# Side-chain changes in a nanobody against a PaaI family thioesterase

The surface covered on the target, a PaaI family thioesterase from *Rhodovulum sulfidophilum*, comprises a largely nonpolar helical face, an exposed strand edge bearing arginines, and a neighbouring loop. The binder is a 112-residue nanobody. All structures and outcomes here are computed, not measured.

Target sequence: MEIAERHSNAEGRMHGGVIASLLDAACGLPVRFIAPETDLVRAVTLTLSVSYIAAPKGPRVRATGRITGGGHRLVFSSGEVRDTDGRLIATATGSFKRLAPAAPGPTSKEPT

Starting binder: EVQLVESGGGLVQAGGSLRLSCVASGITFGNGLNAWYRQPPGNERDWVATIEGVIEVYADSVKGRFTVSRDNAKNTLYLQMNSLEPEDTATYYCWDRRNNIWGQGTLVTVSS

Here is the predicted structure of the unmutated complex.
């Protein structure tokens, strides 16, 4: 709760750490979708490289991410943060590892 | 009482535009994860776009042509579809991840 409100209260400027966290989420989100399924795949960030381009001119931004390459397990993604006027604020590239599906339950007889 | 209702589908010529709406009742979208999926006739369901907070991510087939957005005051999710192609013909479904709830779908037919 306070984290979301803290992000919302960054009047006129976003901190670089907030932008980086947003880019991590934006780059990672498309990695988790494998059509036709709706159960999102678990994934972890291996690397994230952020470039800070400009200061936002207002409190609101939009972020987007897309897969740029890789395979099923190791996936590369890129992301952007823009302000509401479309000005480029920051970019990122990253690599992600898709994790195997979690076991059905802790007492399952599923083979290892 | 808890439901998602899509609207805005219809028949449109290739190159045209449509805006789909998904109104939620009994739940609130908020900053949660919401998505659009589509099911082309005789085919499996495909992921189209996702919004979570300020993050928007898109399937490669619709990137640059479709925009997902959300108006929390109206508790409504939108999909703006531009430069429509016959391959975009499908029933479009709104999905709320937290409650795992789907709408009934709205049919989009793109004629050549």
């Amino acid at each position: 709760m306070e984290i979301a409100e803290r992000h919302s209260n960054a009047e006129g400027r976003m901190h670089g750490g907030v932008i980086a966290s947003l880019l991590d989420a934006a780059c990672g989100l498309p990695v988790r979708f494998i059509a036709p399924e709706t159960d999102l795949v678990r994934a972890v960030t291996l690397t994230l490289s952020v470039s800070y381009i400009a200061a936002p001119k207002g409190p609101r931004v939009r972020a987007t991410g897309r897969i740029t390459g890789g395979g099923h397990r190791l996936v590369f993604s890129s992301g952007e943060v823009r302000d509401t006027d479309g000005r480029l604020i920051a970019t990122a590239t990253g690599s992600f590892k898709r994790l195997a599906p979690a076991a059905p339950g802790p007492t399952s007889k599923e083979p290892t | 009482e808890v439901q998602l209702v899509e609207s805005g589908g219809g028949l449109v010529q290739a190159g045209g535009s449509l805006r789909l709406s998904c109104v939620a009742s009994g739940i609130t979208f908020g900053n949660g994860l919401n998505a659009w999926y589509r099911q082309p006739p005789g085919n499996e369901r495909d992921w189209v776009a996702t919004i979570e907070g300020v993050i928007e991510v898109y399937a490669d087939s619709v990137k640059g042509r479709f925009t997902v957005s959300r108006d929390n005051a109206k508790n409504t999710l939108y999909l703006q579809m531009n430069s429509l192609e016959p391959e975009d013909t499908a029933t479009y479904y709104c999905w709320d991840r937290r409650n795992n709830i789907w709408g009934q779908g709205t049919l989009v037919t793109v004629s050549s």

Numbering is sequential along each chain and follows no antibody scheme. Each variant alters the binder and is compared with the working design, the best so far.

## 1. Positions 56 and 95

The changes are E to D at position 56 in CDR2 and W to Y at position 95 in CDR3. E56 forms a salt bridge with target R62 and hydrogen-bonds through its backbone to A63 and T64; W95 grazes target T38.

Together they produce tighter predicted binding, and the variant becomes the working design. D56 keeps those bonds, Y95 packs against T38, and binder D60 gains a salt bridge to target R66. Smaller side chains may let the binder settle closer, though neither change is isolated.

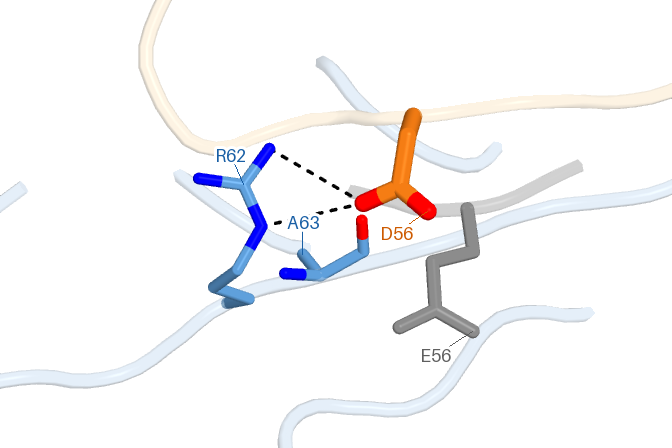
E to D at position 56 beside target R62 and A63, with the old side chain gray, the new one orange and target residues blue. Only one of the repeated predictions is pictured each time, with dashes for its possible hydrogen bonds; a bond that most other predictions lack is treated as absent in the text.

## 2. Positions 54 and 55

This variant changes V to K at position 54 and I to L at position 55. V54 touches target M1 and L22 and pairs its backbone with A63; I55 rests on target L22, A25, A26 and A63.

It is predicted to bind far less strongly, and no reliable pose emerges. Lysine brings charge to a nonpolar contact, while leucine's different branching may fit the helix poorly.

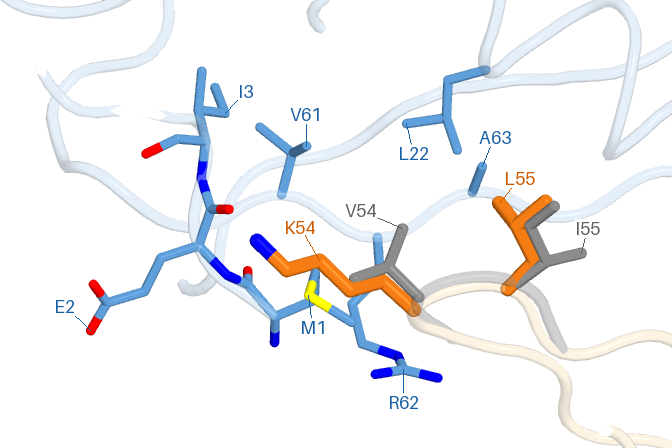
K54 and L55, superposed on the earlier pose, near target M1, L22 and A63.

## 3. Positions 54 and 56

The changes are V to G at position 54, which contacts target M1 and L22, and D to E at position 56, the partner of target R62.

Against the target, the variant is predicted to perform far worse, with no dependable placement. Since the starting design accommodates E56, suspicion falls on glycine, which removes packing and loosens the backbone.

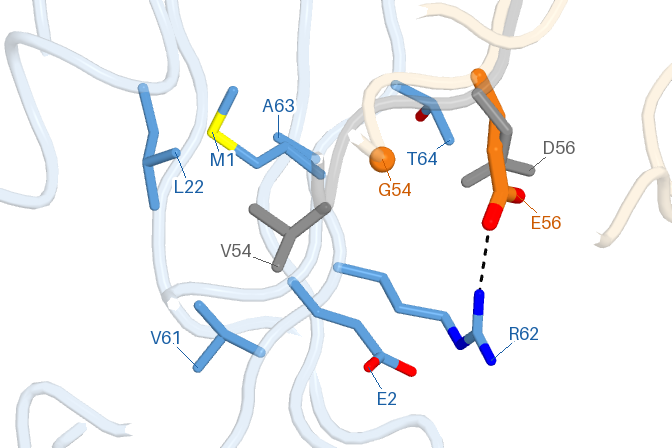
G54 and E56 near target L22, R62 and A63.

## 4. Positions 52 and 56

Here E to G at position 52 accompanies D to E at position 56. E52 only brushes target L29, while D56 bridges to target R62.

The modelled binder holds the target far more loosely. G52 makes no lasting contact, the pose shifts, and binder W102 leaves target T38, although E56 retains the salt bridge. A side chain at 52 may help maintain the shape of CDR2.

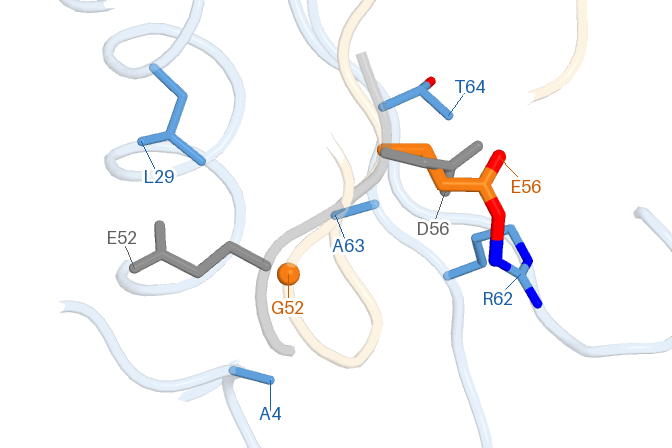
G52 and E56 near target L29, R62 and A63.

## 5. Positions 33 and 50

The changes are L to W at position 33 in CDR1 and T to Y at position 50 in CDR2. Both original residues lie against target F33, and L33 also reaches target L40.

The predicted effect on binding is strongly unfavorable, and the placement becomes uncertain. Two large rings plausibly crowd the space around the target's phenylalanine.

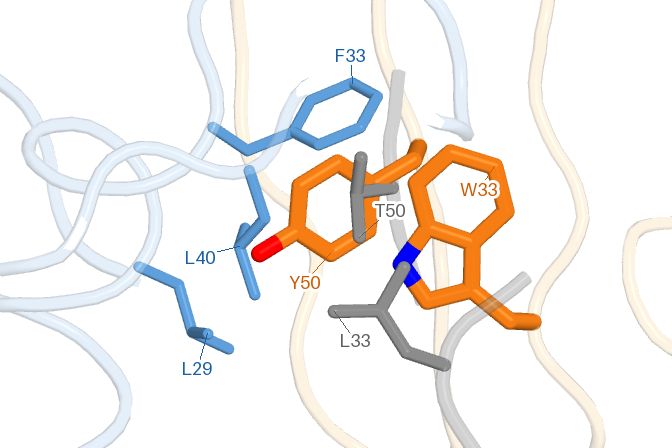
W33 and Y50 near target L29, F33 and L40.

## 6. Positions 33 and 55

This variant combines L to V at position 33 with I to L at position 55. L33 contacts target F33 and L40; I55 sits on the target helix.

The pair is expected to impair binding severely and leaves no credible pose. Valine has less reach, and the recurrence of L55 from variant 2 suggests that shape matters at 55, beyond hydrophobicity.

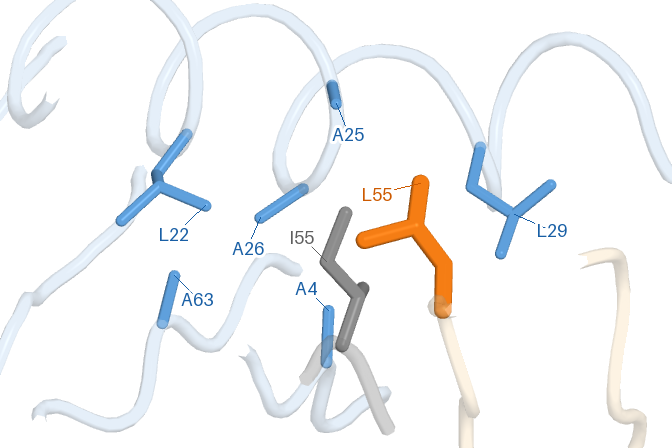
I to L at position 55 near target L22, A25, A26 and A63.

## 7. Positions 52 and 56

The changes are E to Y at position 52, at the fringe of target L29, and D to E at position 56, opposite target R62.

They produce looser predicted binding. Y52 packs on L29, but E56 lacks the salt bridge, and binder D60 loses its own to target R66. The added packing apparently cannot offset the lost charge pairs.

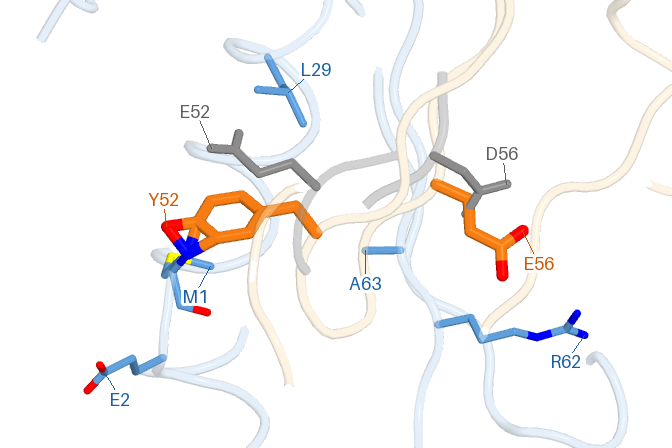
Y52 and E56 near target L29, R62 and A63.

## 8. Positions 51 and 54

Here I to L at position 51 joins V to T at position 54. I51 scarcely meets target R62, whereas V54 packs against target M1 and L22.

The variant is expected to bind much less strongly and has no well-defined pose. Threonine puts a hydroxyl into a nonpolar contact; the sparse contacts of position 51 leave its contribution unexplained.

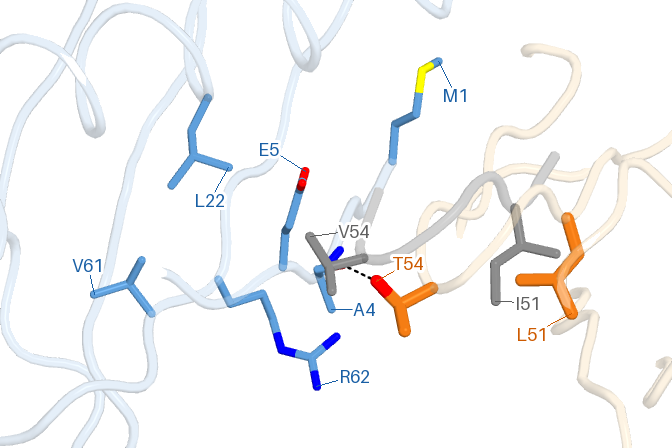
L51 and T54 near target M1, L22 and R62.

## 9. Positions 52 and 57

The changes are E to L at position 52, which skims target L29, and V to L at position 57, which covers target L29, P30 and G65.

The variant is predicted to perform on par with the working design and is not retained. L52 packs on L29, and L57 keeps valine's partners. In a shifted pose, binder Y37 and Y95 gain target P36, while binder T50 and W102 lose target F33 and T38 respectively. Gains and losses seem to cancel.

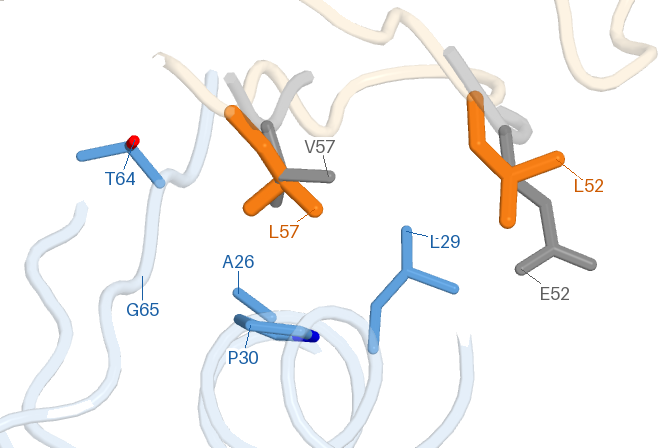
L52 and L57 near target L29, P30 and G65.

## 10. Positions 33 and 57

This variant changes L to Y at position 33 and V to I at position 57. L33 touches target F33 and L40; V57 touches target L29, P30 and G65.

It is expected to bind the target more tightly and becomes the working design. Y33 now contacts L29 and L40, and binder Y37 engages target P36 and the E37 backbone, although binder T50 leaves target F33. I57 keeps valine's partners and may fill the space better, but the credit cannot be divided.

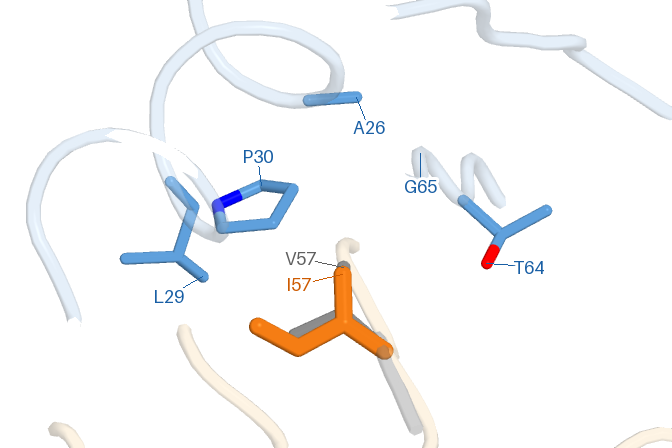
V to I at position 57 near target L29, P30 and G65.

## 11. Positions 54 and 56

The changes are V to K at position 54, against target L22, and D to A at position 56, paired with target R62.

The computed effect is strongly unfavorable, with no trustworthy pose. Removing an acid and adding a base beside the target's arginine probably turns attraction into repulsion.

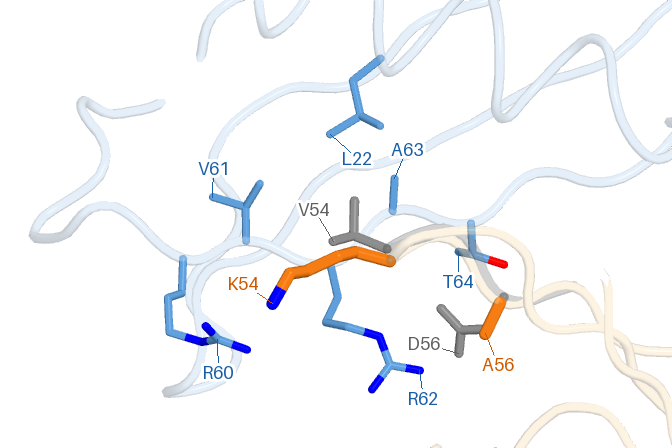
K54 and A56, superposed on the earlier pose, near target L22, R62 and A63.

## 12. Positions 33 and 54

Here Y to L at position 33 accompanies V to M at position 54. Y33 contacts target L29 and L40, and V54 contacts target L22 and A63.

The pair makes little difference to predicted binding and is not carried forward. L33 retains only L40, while M54 preserves valine's packing and backbone bond. Position 54 seems to accept a longer side chain that remains nonpolar.

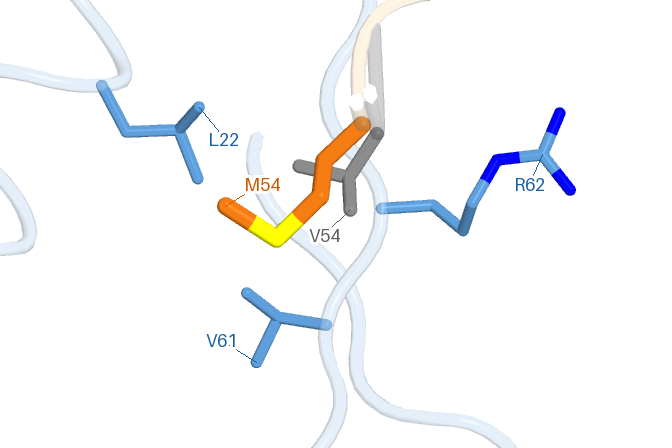
V to M at position 54 near target L22, V61 and R62.

## 13. Positions 33 and 97

The changes are Y to L at position 33 and R to K at position 97 in CDR3. Y33 rests on target L29 and L40; R97 packs on target L40 and hydrogen-bonds to the T38 backbone.

They produce tighter predicted binding, and both enter the working design. K97 keeps the hydrogen bond, binder L33 and T50 return to target F33, and binder E52 and I55 gain target L29. Binder Y37, W47 and Y95 each lose a contact. The slimmer lysine may permit this repacking, since L33 brings no net gain in variant 12, but it is never tested alone.

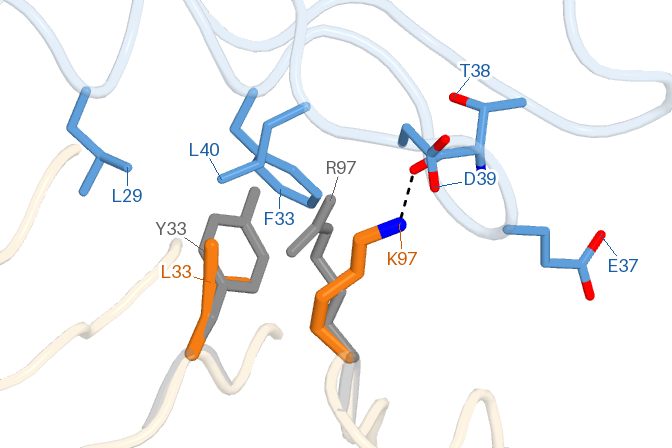
L33 and K97 near target F33, T38 and L40, with the previous binder superposed on the new pose.

## 14. Positions 54 and 56

This variant combines V to T at position 54 with D to V at position 56. V54 packs on target M1 and L22, D56 bridges to target R62, and both bond to the A63 backbone.

It is predicted to bind less strongly. T54 touches target M1 and E2 but loses L22 and A63; V56 keeps the backbone bonds without a salt bridge. Both losses plausibly weaken the modelled hold on the strand.

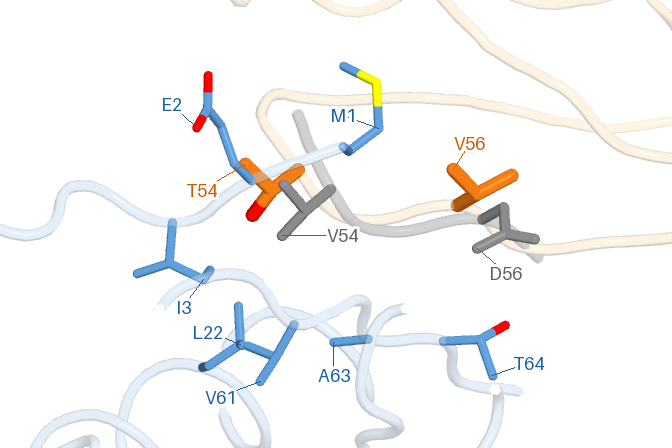
T54 and V56 near target M1, E2, L22 and A63.

## 15. Positions 33 and 56

The changes are L to F at position 33, which contacts target F33, and D to K at position 56, which faces target R62.

The variant is predicted to perform far worse and cannot be placed reliably. Charge reversal beside R62 is the likelier cause, given that an aromatic residue at 33 is tolerated in variant 10.

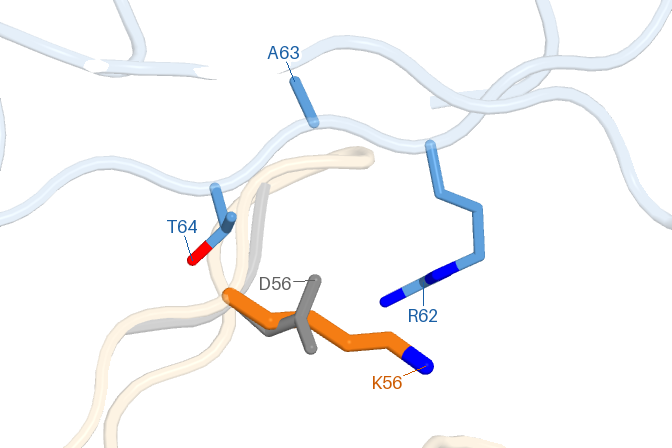
D to K at position 56, superposed on the earlier pose, near target R62, A63 and T64.

## 16. Positions 50 and 97

Here T to A at position 50 joins K to A at position 97. T50 lies against target F33, and K97 hydrogen-bonds to the target's T38 backbone.

Predicted binding is far looser, without a convincing pose. Trimming both side chains presumably removes two supports along the target loop.

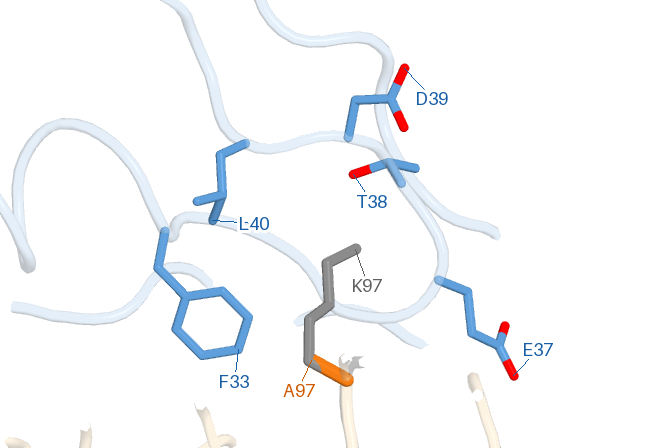
K to A at position 97, superposed on the earlier pose, near target T38 and L40.

## 17. Positions 33 and 95

The changes are L to Y at position 33 and Y to D at position 95. L33 touches target F33; Y95 packs on target P36 and hydrogen-bonds to the E37 backbone.

The computed effect is strongly unfavorable. Y33 contacts target F33 and L40, but D95 finds no stable partner, binder T50 leaves target F33, and binder N100 and W102 lose contacts with target E37. Because Y33 is tolerated earlier, the likelier cause is an acid replacing a ring beside this acidic loop.

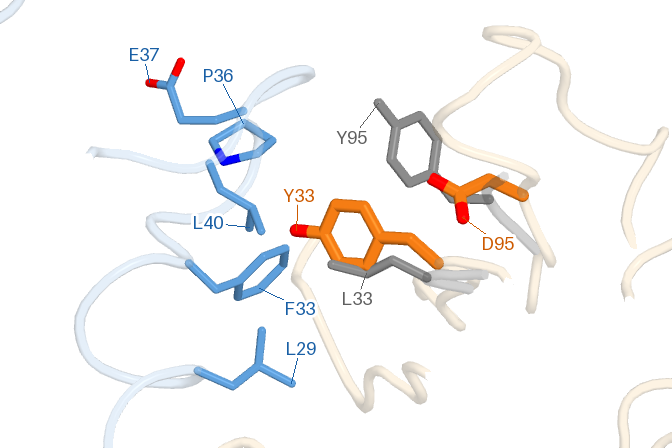
Y33 and D95 near target F33, P36, E37 and L40.

## What the target wants from a binder

The best design is variant 13, which differs from the start by D56, I57, Y95 and K97. It has a confidently modelled interface and is predicted to bind far better than the starting binder.

Final binder: EVQLVESGGGLVQAGGSLRLSCVASGITFGNGLNAWYRQPPGNERDWVATIEGVIDIYADSVKGRFTVSRDNAKNTLYLQMNSLEPEDTATYYCYDKRNNIWGQGTLVTVSS

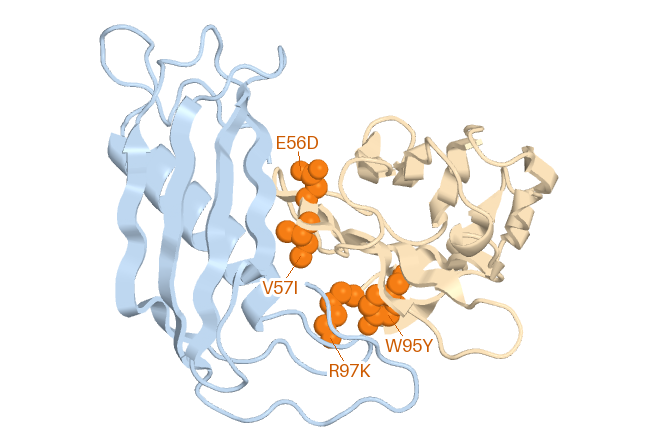
The final complex, with the target pale blue, the binder pale orange and side chains differing from the start as orange spheres.

The predictions favor an interface centred on binder positions 54 to 57, whose backbone pairs with the target strand at A63 and T64. They favor nonpolar V or M at 54 against target L22, isoleucine at 55 on the helix, aspartate at 56 opposite target R62, and a branched aliphatic residue, isoleucine in the best design, at 57 over target L29 and P30.

Along the target loop, they favor L or Y at binder position 33 and threonine at 50 near target F33, tyrosine at 95 against target P36 and E37, and lysine at 97 bonding to the T38 backbone.

Although every change is tested in a pair, the predictions argue against glycine at 52 or 54, polar or charged residues at 54, leucine at 55, loss or reversal of the charge at 56, and an acid at 95. They also disfavor enlarging 33 and 50 together, or trimming both 50 and 97 to alanine.